Side-chain replacements in a minibinder against L-fuculose-phosphate aldolase

The target is L-fuculose-phosphate aldolase from the Terrabacteria group, or possibly one domain of it.

Target sequence: MDNYNIYQDYDQILFKNEVARGTRQLNIMGYSPSGESGDTSVRDLKTGLIYVSGSPSWCFQKNLQDARGWERFITNTDEEVFVPWSEPTCEWYMHVAIYRKRPDIGAIVHTHSEWASVFAICRMDVPLDLIGEGLTGVIPCAAYADAGTHDVAENTADALLHSDCCIMGNHGAVCVGRTLDEAFAKVAWMEQAAQKAYYALLTRKMR

Starting binder sequence: GIREKMNAEQLEILKPLFEELLAIEQEYEDAIKKLGGDKKKFKKALKKIDKKQLKLYAKVDALVANVKEDIAKRQ

Structure prediction before any mutation:
């Protein structure tokens, strides 16, 4: 099958557990409303190895999938190593593209969370000047492309060059961090920002 | 990484969990070889193995939380 032996290293088990924990957190927080959407990854910054969540081919709930094998990439090539009973998320190329452009991060969370999805449907940036606190700029909305394609991966990675959060046109959202916990904190912040921006836009229209 | 922050007692807890998780990966591979052509039987076998793996990851989660608590106390 392959020459890759992911199971000889205690660190690999701990990183796989982190990915599994992230998948459960997506479900608990409601960031995967269908139970099949969203994915997580972590990277061992010492080795460059990437661990990404699997595809739920028979299960509609992420928490049942978070204990199974995950893919890793030893190099910056498109090579992949995965086990026969599990495949990586269909968005695995997006995760790799982001890590290639952001060597400073160790975790990625892709969501279909409620308020980011409003802006995704509209293909709109989230305006941060509307939510107060002295914020300026936007959470960028990456251009639409079909899920699982090189185009969606590159559009998303480009949007994340100068932001830790982005909206994905007609798809969902992505947040990054140095750790999985930081990435999830960014998701929570993004959801609040999007909610506030939505209501601010609505309130301004009523004037 | 988190393993490098573990003390000797925590590493001794991790070792048997690692061995059990390795055995779980063999159970998945065996199920594919034996049942891969029968979607219904294969899916049923996966659910059983998934339950075992989930219990082991819960123990790994508890260990990791203990390590993170120790790190926080040192600060």
């Amino acid at each position: 099958m392959d020459n890759y032996n992911i199971y000889q290293d205690y660190d690999q088990i701990l990183f796989k557990n982190e990915v599994a924990r992230g998948t459960r957190q997506l479900n608990i927080m409601g960031y995967s409303p269908s139970g099949e959407s969203g994915d997580t990854s972590v990277r061992d910054l010492k080795t460059g190895l990437i661990y990404v969540s699997g595809s739920p081919s028979w299960c509609f709930q992420k928490n049942l999938q978070d204990a199974r094998g995950w893919e890793r990439f030893i190099t910056n090539t498109d090579e992949e190593v995965f086990v026969p009973w599990s495949e990586p998320t269909c968005e695995w190329y997006m995760h790799v593209a982001i890590y290639r452009k952001r060597p400073d991060i160790g975790a990625i969370v892709h969501t279909h969370s409620e308020w980011a999805s409003v802006f995704a449907i509209c293909r709109m940036d989230v305006p941060l000047d509307l939510i107060g606190e002295g914020l300026t700029g936007v959470i960028p909305c990456a251009a639409y492309a079909d899920a699982g394609t090189h185009d969606v991966a590159e559009n998303t990675a480009d949007a994340l060059l100068h932001s830790d959060c982005c909206i994905m046109g007609n798809h969902g959202a992505v947040c990054v961090g140095r750790t999985l916990d930081e990435a999830f904190a960014k998701v929570a912040w993004m959801e609040q920002a999007a909610q506030k921006a939505y209501y601010a836009l609505l309130t301004r229209k009523m004037r | 990484g988190i393993r490098e922050k573990m003390n000797a007692e925590q590493l001794e807890i991790l070792k048997p969990l690692f061995e059990e998780l390795l055995a779980i990966e063999q159970e998945y591979e065996d199920a594919i070889k034996k049942l891969g052509g029968d979607k219904k039987k294969f899916k049923k076998a996966l659910k059983k193995i998934d339950k075992k793996q989930l219990k082991l990851y819960a123990k790994v989660d508890a260990l990791v939380a203990n390590v993170k608590e120790d790190i926080a106390k040192r600060q």

All structures and effects here are computed rather than measured, with each effect judged by comparing predicted interfaces.

1. Val60, in the binder's second helix, rests against the target's Asn17. What does V60W do? The replacement is predicted to be severely damaging. The candidate cannot be placed on the target with confidence, so its contacts are unknown. A likely reason is that the large indole ring does not fit a space suited to valine.

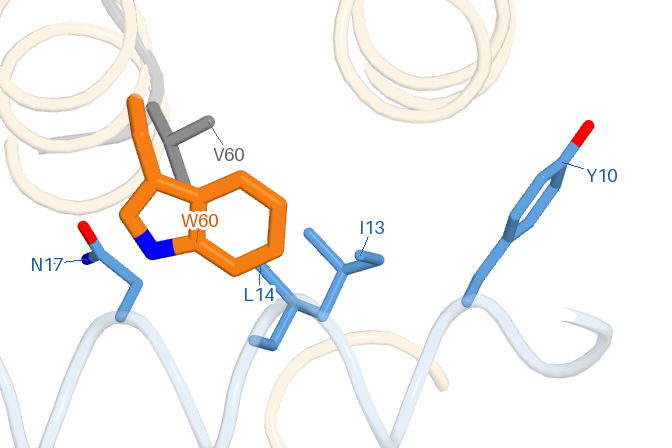
V60W overlaid on the parent's pose, with the old side chain in gray, the new one in orange and target residues Tyr10, Ile13, Leu14 and Asn17 in blue. Dashes in these pictures mark polar contacts in a single prediction; some don't hold up in repeat predictions, and the text doesn't count them.

2. Lys47, in the same binder helix, has no lasting contact with the target. Does K47I make a difference? It is predicted to be tolerated, with essentially no change, and is not kept. The isoleucine only grazes the target's Gln61, while binder Phe18 gains contact with target Ile6. Position 47 seems too peripheral for a hydrophobic side chain to bury much surface.

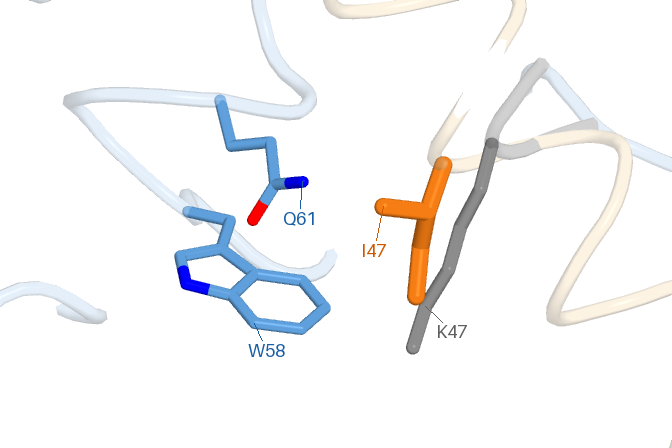
K47I with target residues Trp58 and Gln61.

3. Asp61, in the binder's second helix, forms a hydrogen bond to the target's Asn17 and a salt bridge with its Arg24. How does D61W fare? The prediction is that it is highly damaging. No reliable binding arrangement emerges. Tryptophan removes the carboxylate that serves both partners and adds considerable bulk, and either change could be responsible.

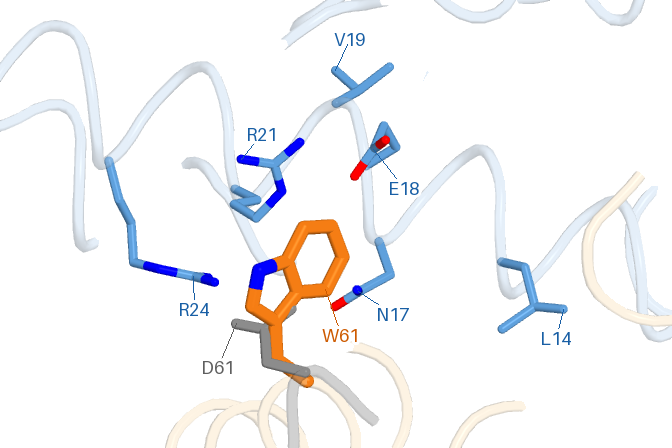
D61W overlaid on the parent's pose, with target residues including Asn17, Arg21 and Arg24.

4. Tyr57, in the binder's second helix, lies against the target's Asn17, Ala67 and Trp70. What follows from Y57N? This replacement is predicted to be advantageous, and the candidate becomes the parent sequence. Asn57 retains only the contact with Asn17, but the binder shifts so that its Leu56 and Val60 meet target Ile13. Binder Lys68 also moves away from the like-charged target Arg21, giving up a salt bridge with target Asp181. The smaller side chain may let the helix settle more favorably.

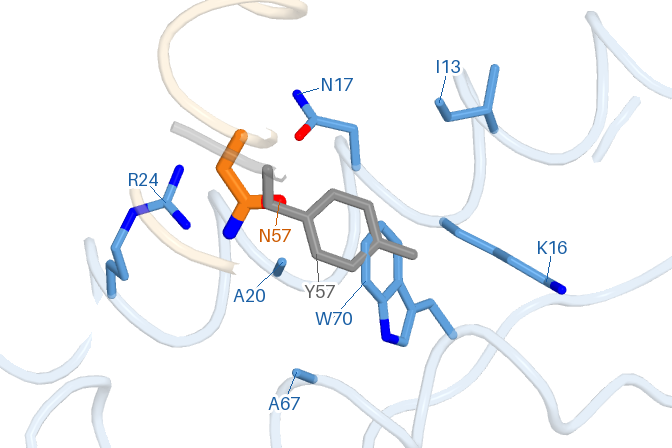
Y57N with target residues including Ile13, Asn17, Ala67 and Trp70.

5. The binder's Leu14, in its first helix, packs against the target's Tyr10. What is the effect of L14K? It is predicted to be very damaging. The modelled binder finds no dependable position on the target. Lysine probably puts a charge where leucine offers a nonpolar surface to the aromatic ring, and burying an unpaired charge is costly.

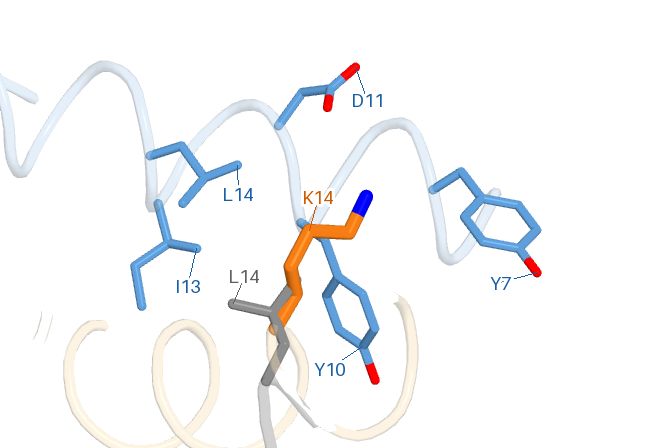
Binder replacement L14K overlaid on the parent's pose, with target residues including Tyr10, Ile13 and Leu14.

6. Binder Val60 now touches both Ile13 and Asn17 of the target. What happens with V60T? The change is predicted to be damaging, so valine stays. Threonine still reaches Asn17 but loses Ile13, and binder Lys68 again approaches target Arg21. Because threonine is close to valine in shape, exchanging a methyl for a hydroxyl is the likely cause. Together with V60W, this suggests a site for something both compact and nonpolar.

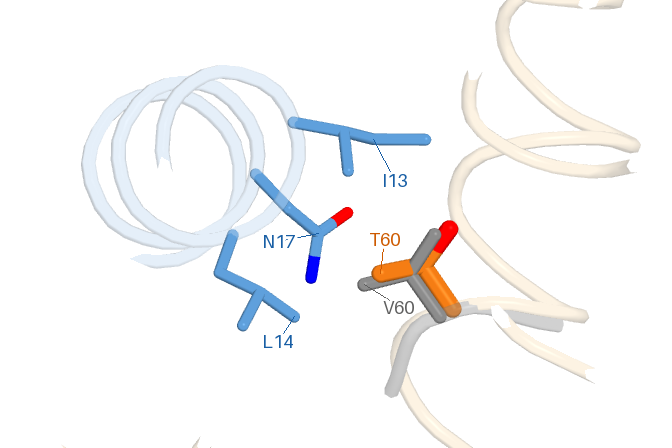
V60T with target residues Ile13, Leu14 and Asn17.

7. Ile32, in the binder's first helix, leans on the target's Trp85. How does I32K compare with the parent sequence? It is predicted to be advantageous and is carried forward alongside Y57N. Lys32 has no persistent partner on the target, and the binder repositions, bringing its Lys68 near target Arg21. These contacts do not explain the gain.

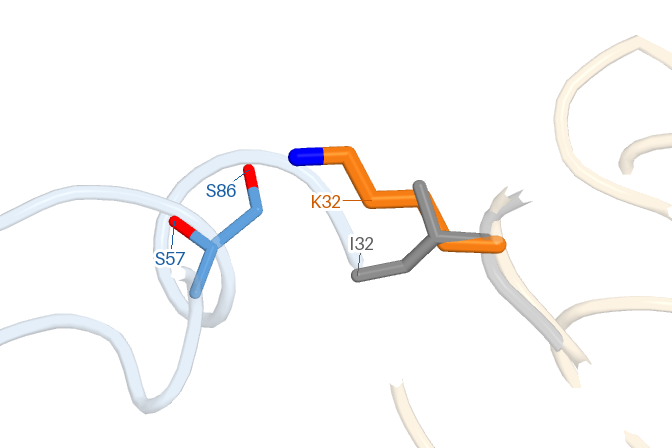
I32K, with the earlier binder overlaid on the new pose, beside target residues Ser57 and Ser86.

8. Glu4, in the binder's N-terminal loop, forms a salt bridge with the target's Lys46 but also sits near its negatively charged Asp11. Where does E4T leave the balance? The predicted effect is strongly damaging. Thr4 holds no steady contact, and the binder shifts, with its Gln53 meeting target Trp70. The salt bridge appears to be worth more than any relief from repulsion.

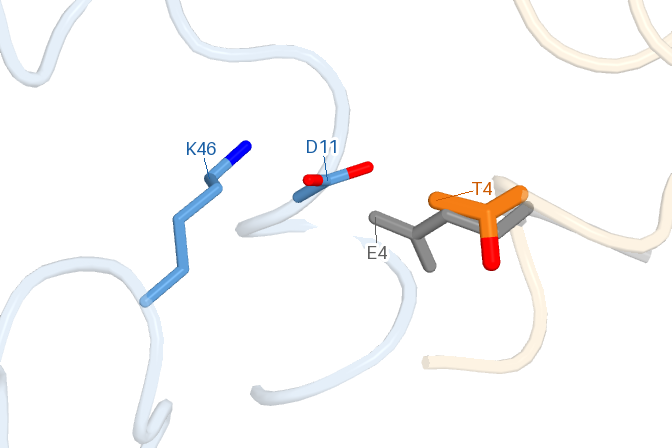
E4T with target residues Asp11 and Lys46.

9. The binder's Leu46, in its second helix, has no consistent target contact in the parent sequence. What comes of L46K? The candidate is predicted to be advantageous and becomes the new parent sequence. The new lysine only brushes target Ser86, but the pose changes and binder Asn57 gains a backbone hydrogen bond with target Asn17. The benefit may come from this repositioning, or from lysine suiting a largely exposed site better than leucine does.

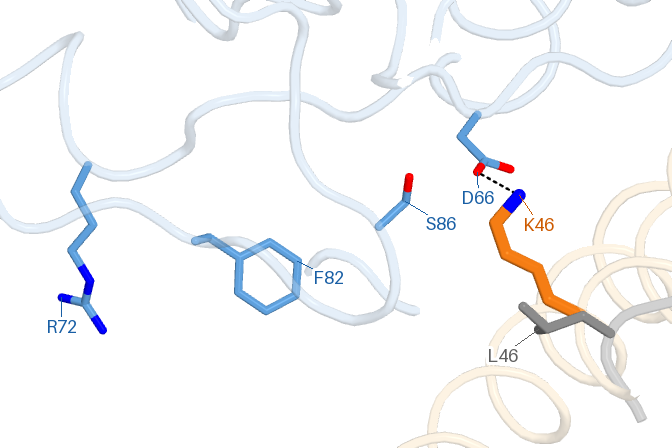
L46K with target residues Asp66, Arg72, Phe82 and Ser86.

10. Tyr28, in the binder's first helix, sits against the target's Trp85. What does Y28M bring? It is predicted to be tolerated, with no appreciable change, and the parent sequence keeps tyrosine. Met28 makes no regular contact with the target, which suggests that this aromatic pairing contributes little.

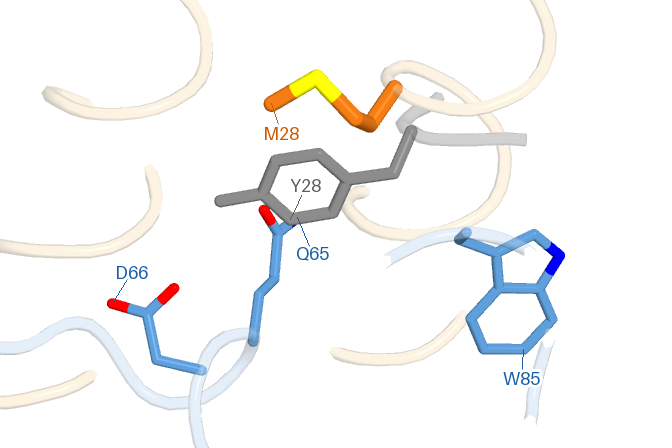
Y28M with target residues Gln65, Asp66 and Trp85.

11. Val64, in the binder's second helix, lightly touches the target's Leu14 and Asn17. How does the interface respond to V64F? A severely damaging effect is predicted. The candidate has no trustworthy docked position from which to read contacts. Light contact need not mean spare room, and the phenyl ring may collide with the target helix.

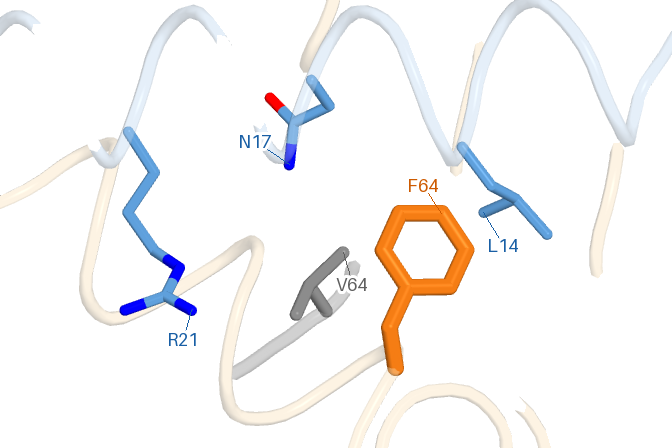
V64F with target residues Leu14, Asn17 and Arg21.

12. Arg3, in the binder's N-terminal loop, packs against the target's Asp11 and forms a salt bridge with it, while lying near the positive target Lys46. What is the result of R3A? This replacement is predicted to be highly damaging. Alanine only skims target Asp11 and Leu14, the pose shifts, and binder Glu4 is no longer close to Asp11. Losing either the charge or the reach of arginine could account for the result.

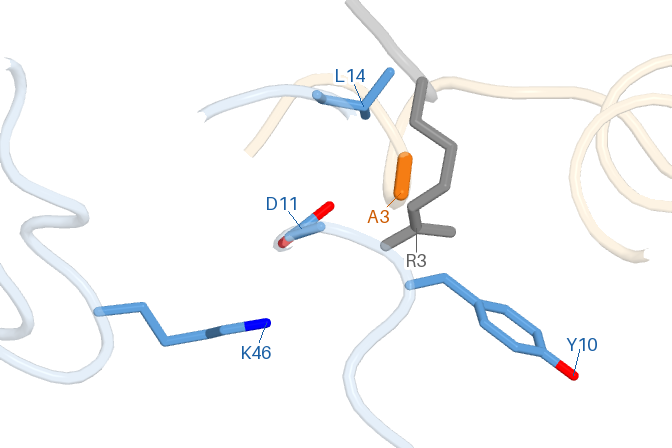
R3A with target residues Tyr10, Asp11, Leu14 and Lys46.

13. Leu17, in the binder's first helix, makes glancing contact with the target's Ile13. Does L17K matter? It is predicted to be damaging. Lys17 finds no stable partner, and the binder moves. Its Phe18 loses target Tyr7, Asp9 and Gln12 while gaining target Leu14, its Arg3 meets target Tyr7, and its Glu19 hydrogen-bonds to target Tyr10. The leucine may help to position neighboring Phe18, a role that the new contacts apparently do not make up for.

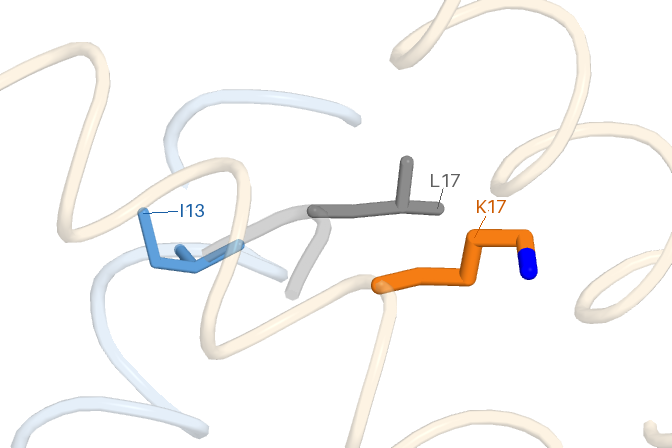
L17K with target residue Ile13.

14. Lys15, also in the binder's first helix, lies along the target's Tyr10. What about K15W? The candidate is predicted to be damaging. Tryptophan still packs against Tyr10, but the binder shifts and its Asn57 loses the backbone hydrogen bond with target Asn17. The larger ring seems to disturb the fit elsewhere without finding an additional partner.

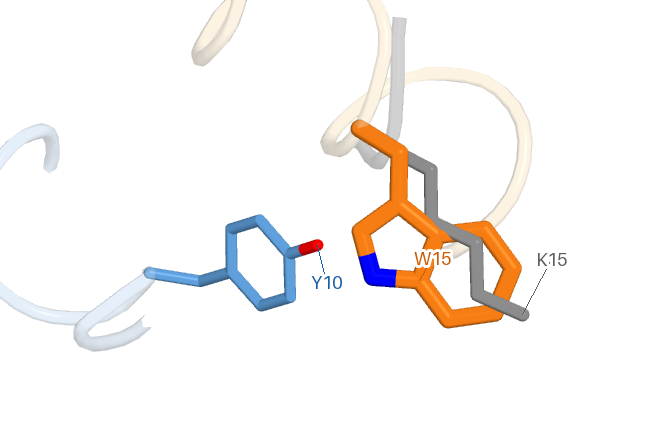
K15W with target residue Tyr10.

15. Binder Arg3 offers target Asp11 both a long side chain and an opposite charge. How does R3M, long but uncharged, perform? It is predicted to be strongly damaging. Methionine packs against target Tyr10 and Asp11 but cannot form the salt bridge, and in the altered pose the hydrogen bond between binder Asn57 and target Asn17 disappears. Read alongside R3A, this suggests that packing alone cannot stand in for arginine's charged group.

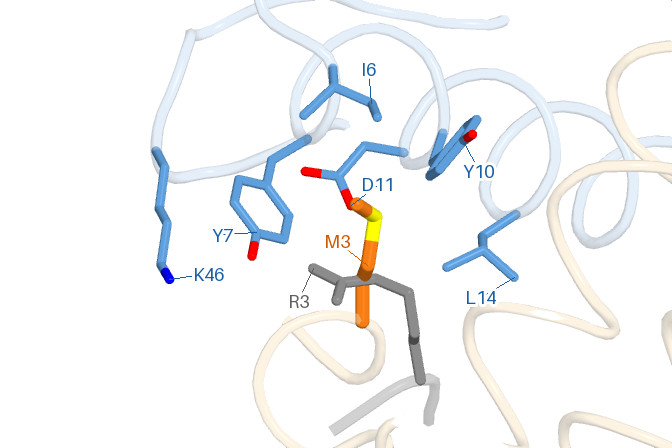
R3M with target residues including Tyr10, Asp11, Leu14 and Lys46.

16. Binder Glu4 pairs with target Lys46 and lies near target Asp11. What does reversing its charge with E4R do? The reversal is predicted to be very damaging. Arg4 establishes no lasting contact, even with Asp11, and the binder shifts, losing the hydrogen bond between its Asn57 and target Asn17. As with E4T, the likely cost is the missing salt bridge, here perhaps compounded by repulsion from target Lys46.

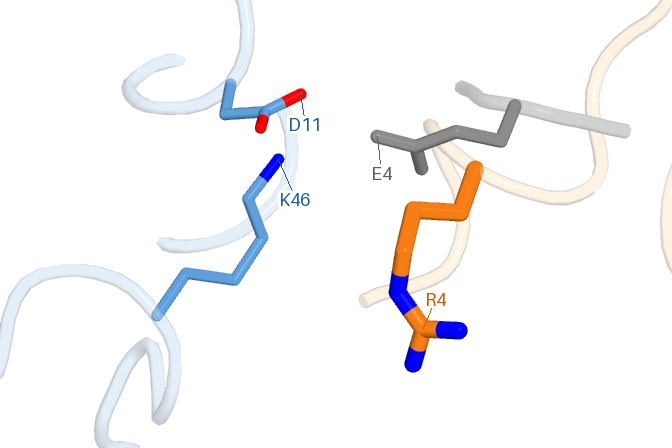
E4R with target residues Asp11 and Lys46.

The best design overall is candidate 9, which carries Y57N, I32K and L46K. Its interface is modelled with confidence and is predicted to be far better than that of the starting binder.

Final binder sequence: GIREKMNAEQLEILKPLFEELLAIEQEYEDAKKKLGGDKKKFKKAKKKIDKKQLKLNAKVDALVANVKEDIAKRQ

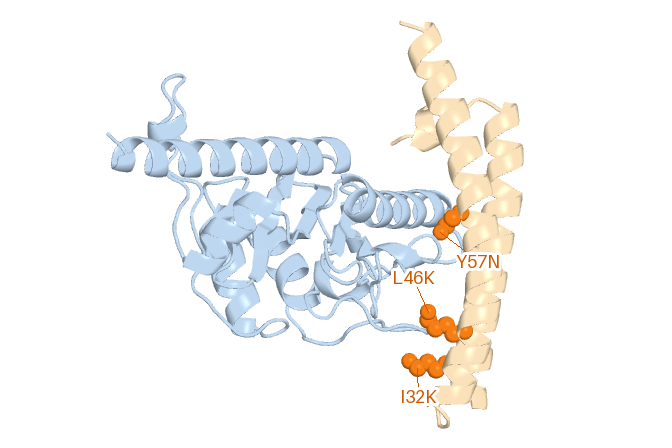
The whole final complex, with the target in pale blue, the binder in pale orange and the side chains that differ from the start as orange spheres.

For this target, the predictions favor a binder that covers the stretch from target Tyr10 to Asn17 with nonpolar side chains and flanks it with salt bridges. On one side, the binder's loop does best with positive Arg3 facing target Asp11 and negative Glu4 facing target Lys46. On the other, binder Asp61 supplies a carboxylate to target Asn17 and Arg24. Between them, the predictions favor leucine at binder position 14 against target Tyr10, compact valine at 60 against target Ile13, and leucine at 17. Binder Phe18 also packs broadly here, although no replacement tests it.

The predictions also prefer asparagine to tyrosine at binder position 57, and lysine to the original hydrophobic residues at peripheral positions 32 and 46, while 28 and 47 are indifferent to the replacements tried. They argue against bulky aromatics at binder positions 15, 60, 61 and 64, lysine at 14 or 17, a hydroxyl at 60, and giving up the charge pairings at 3 and 4.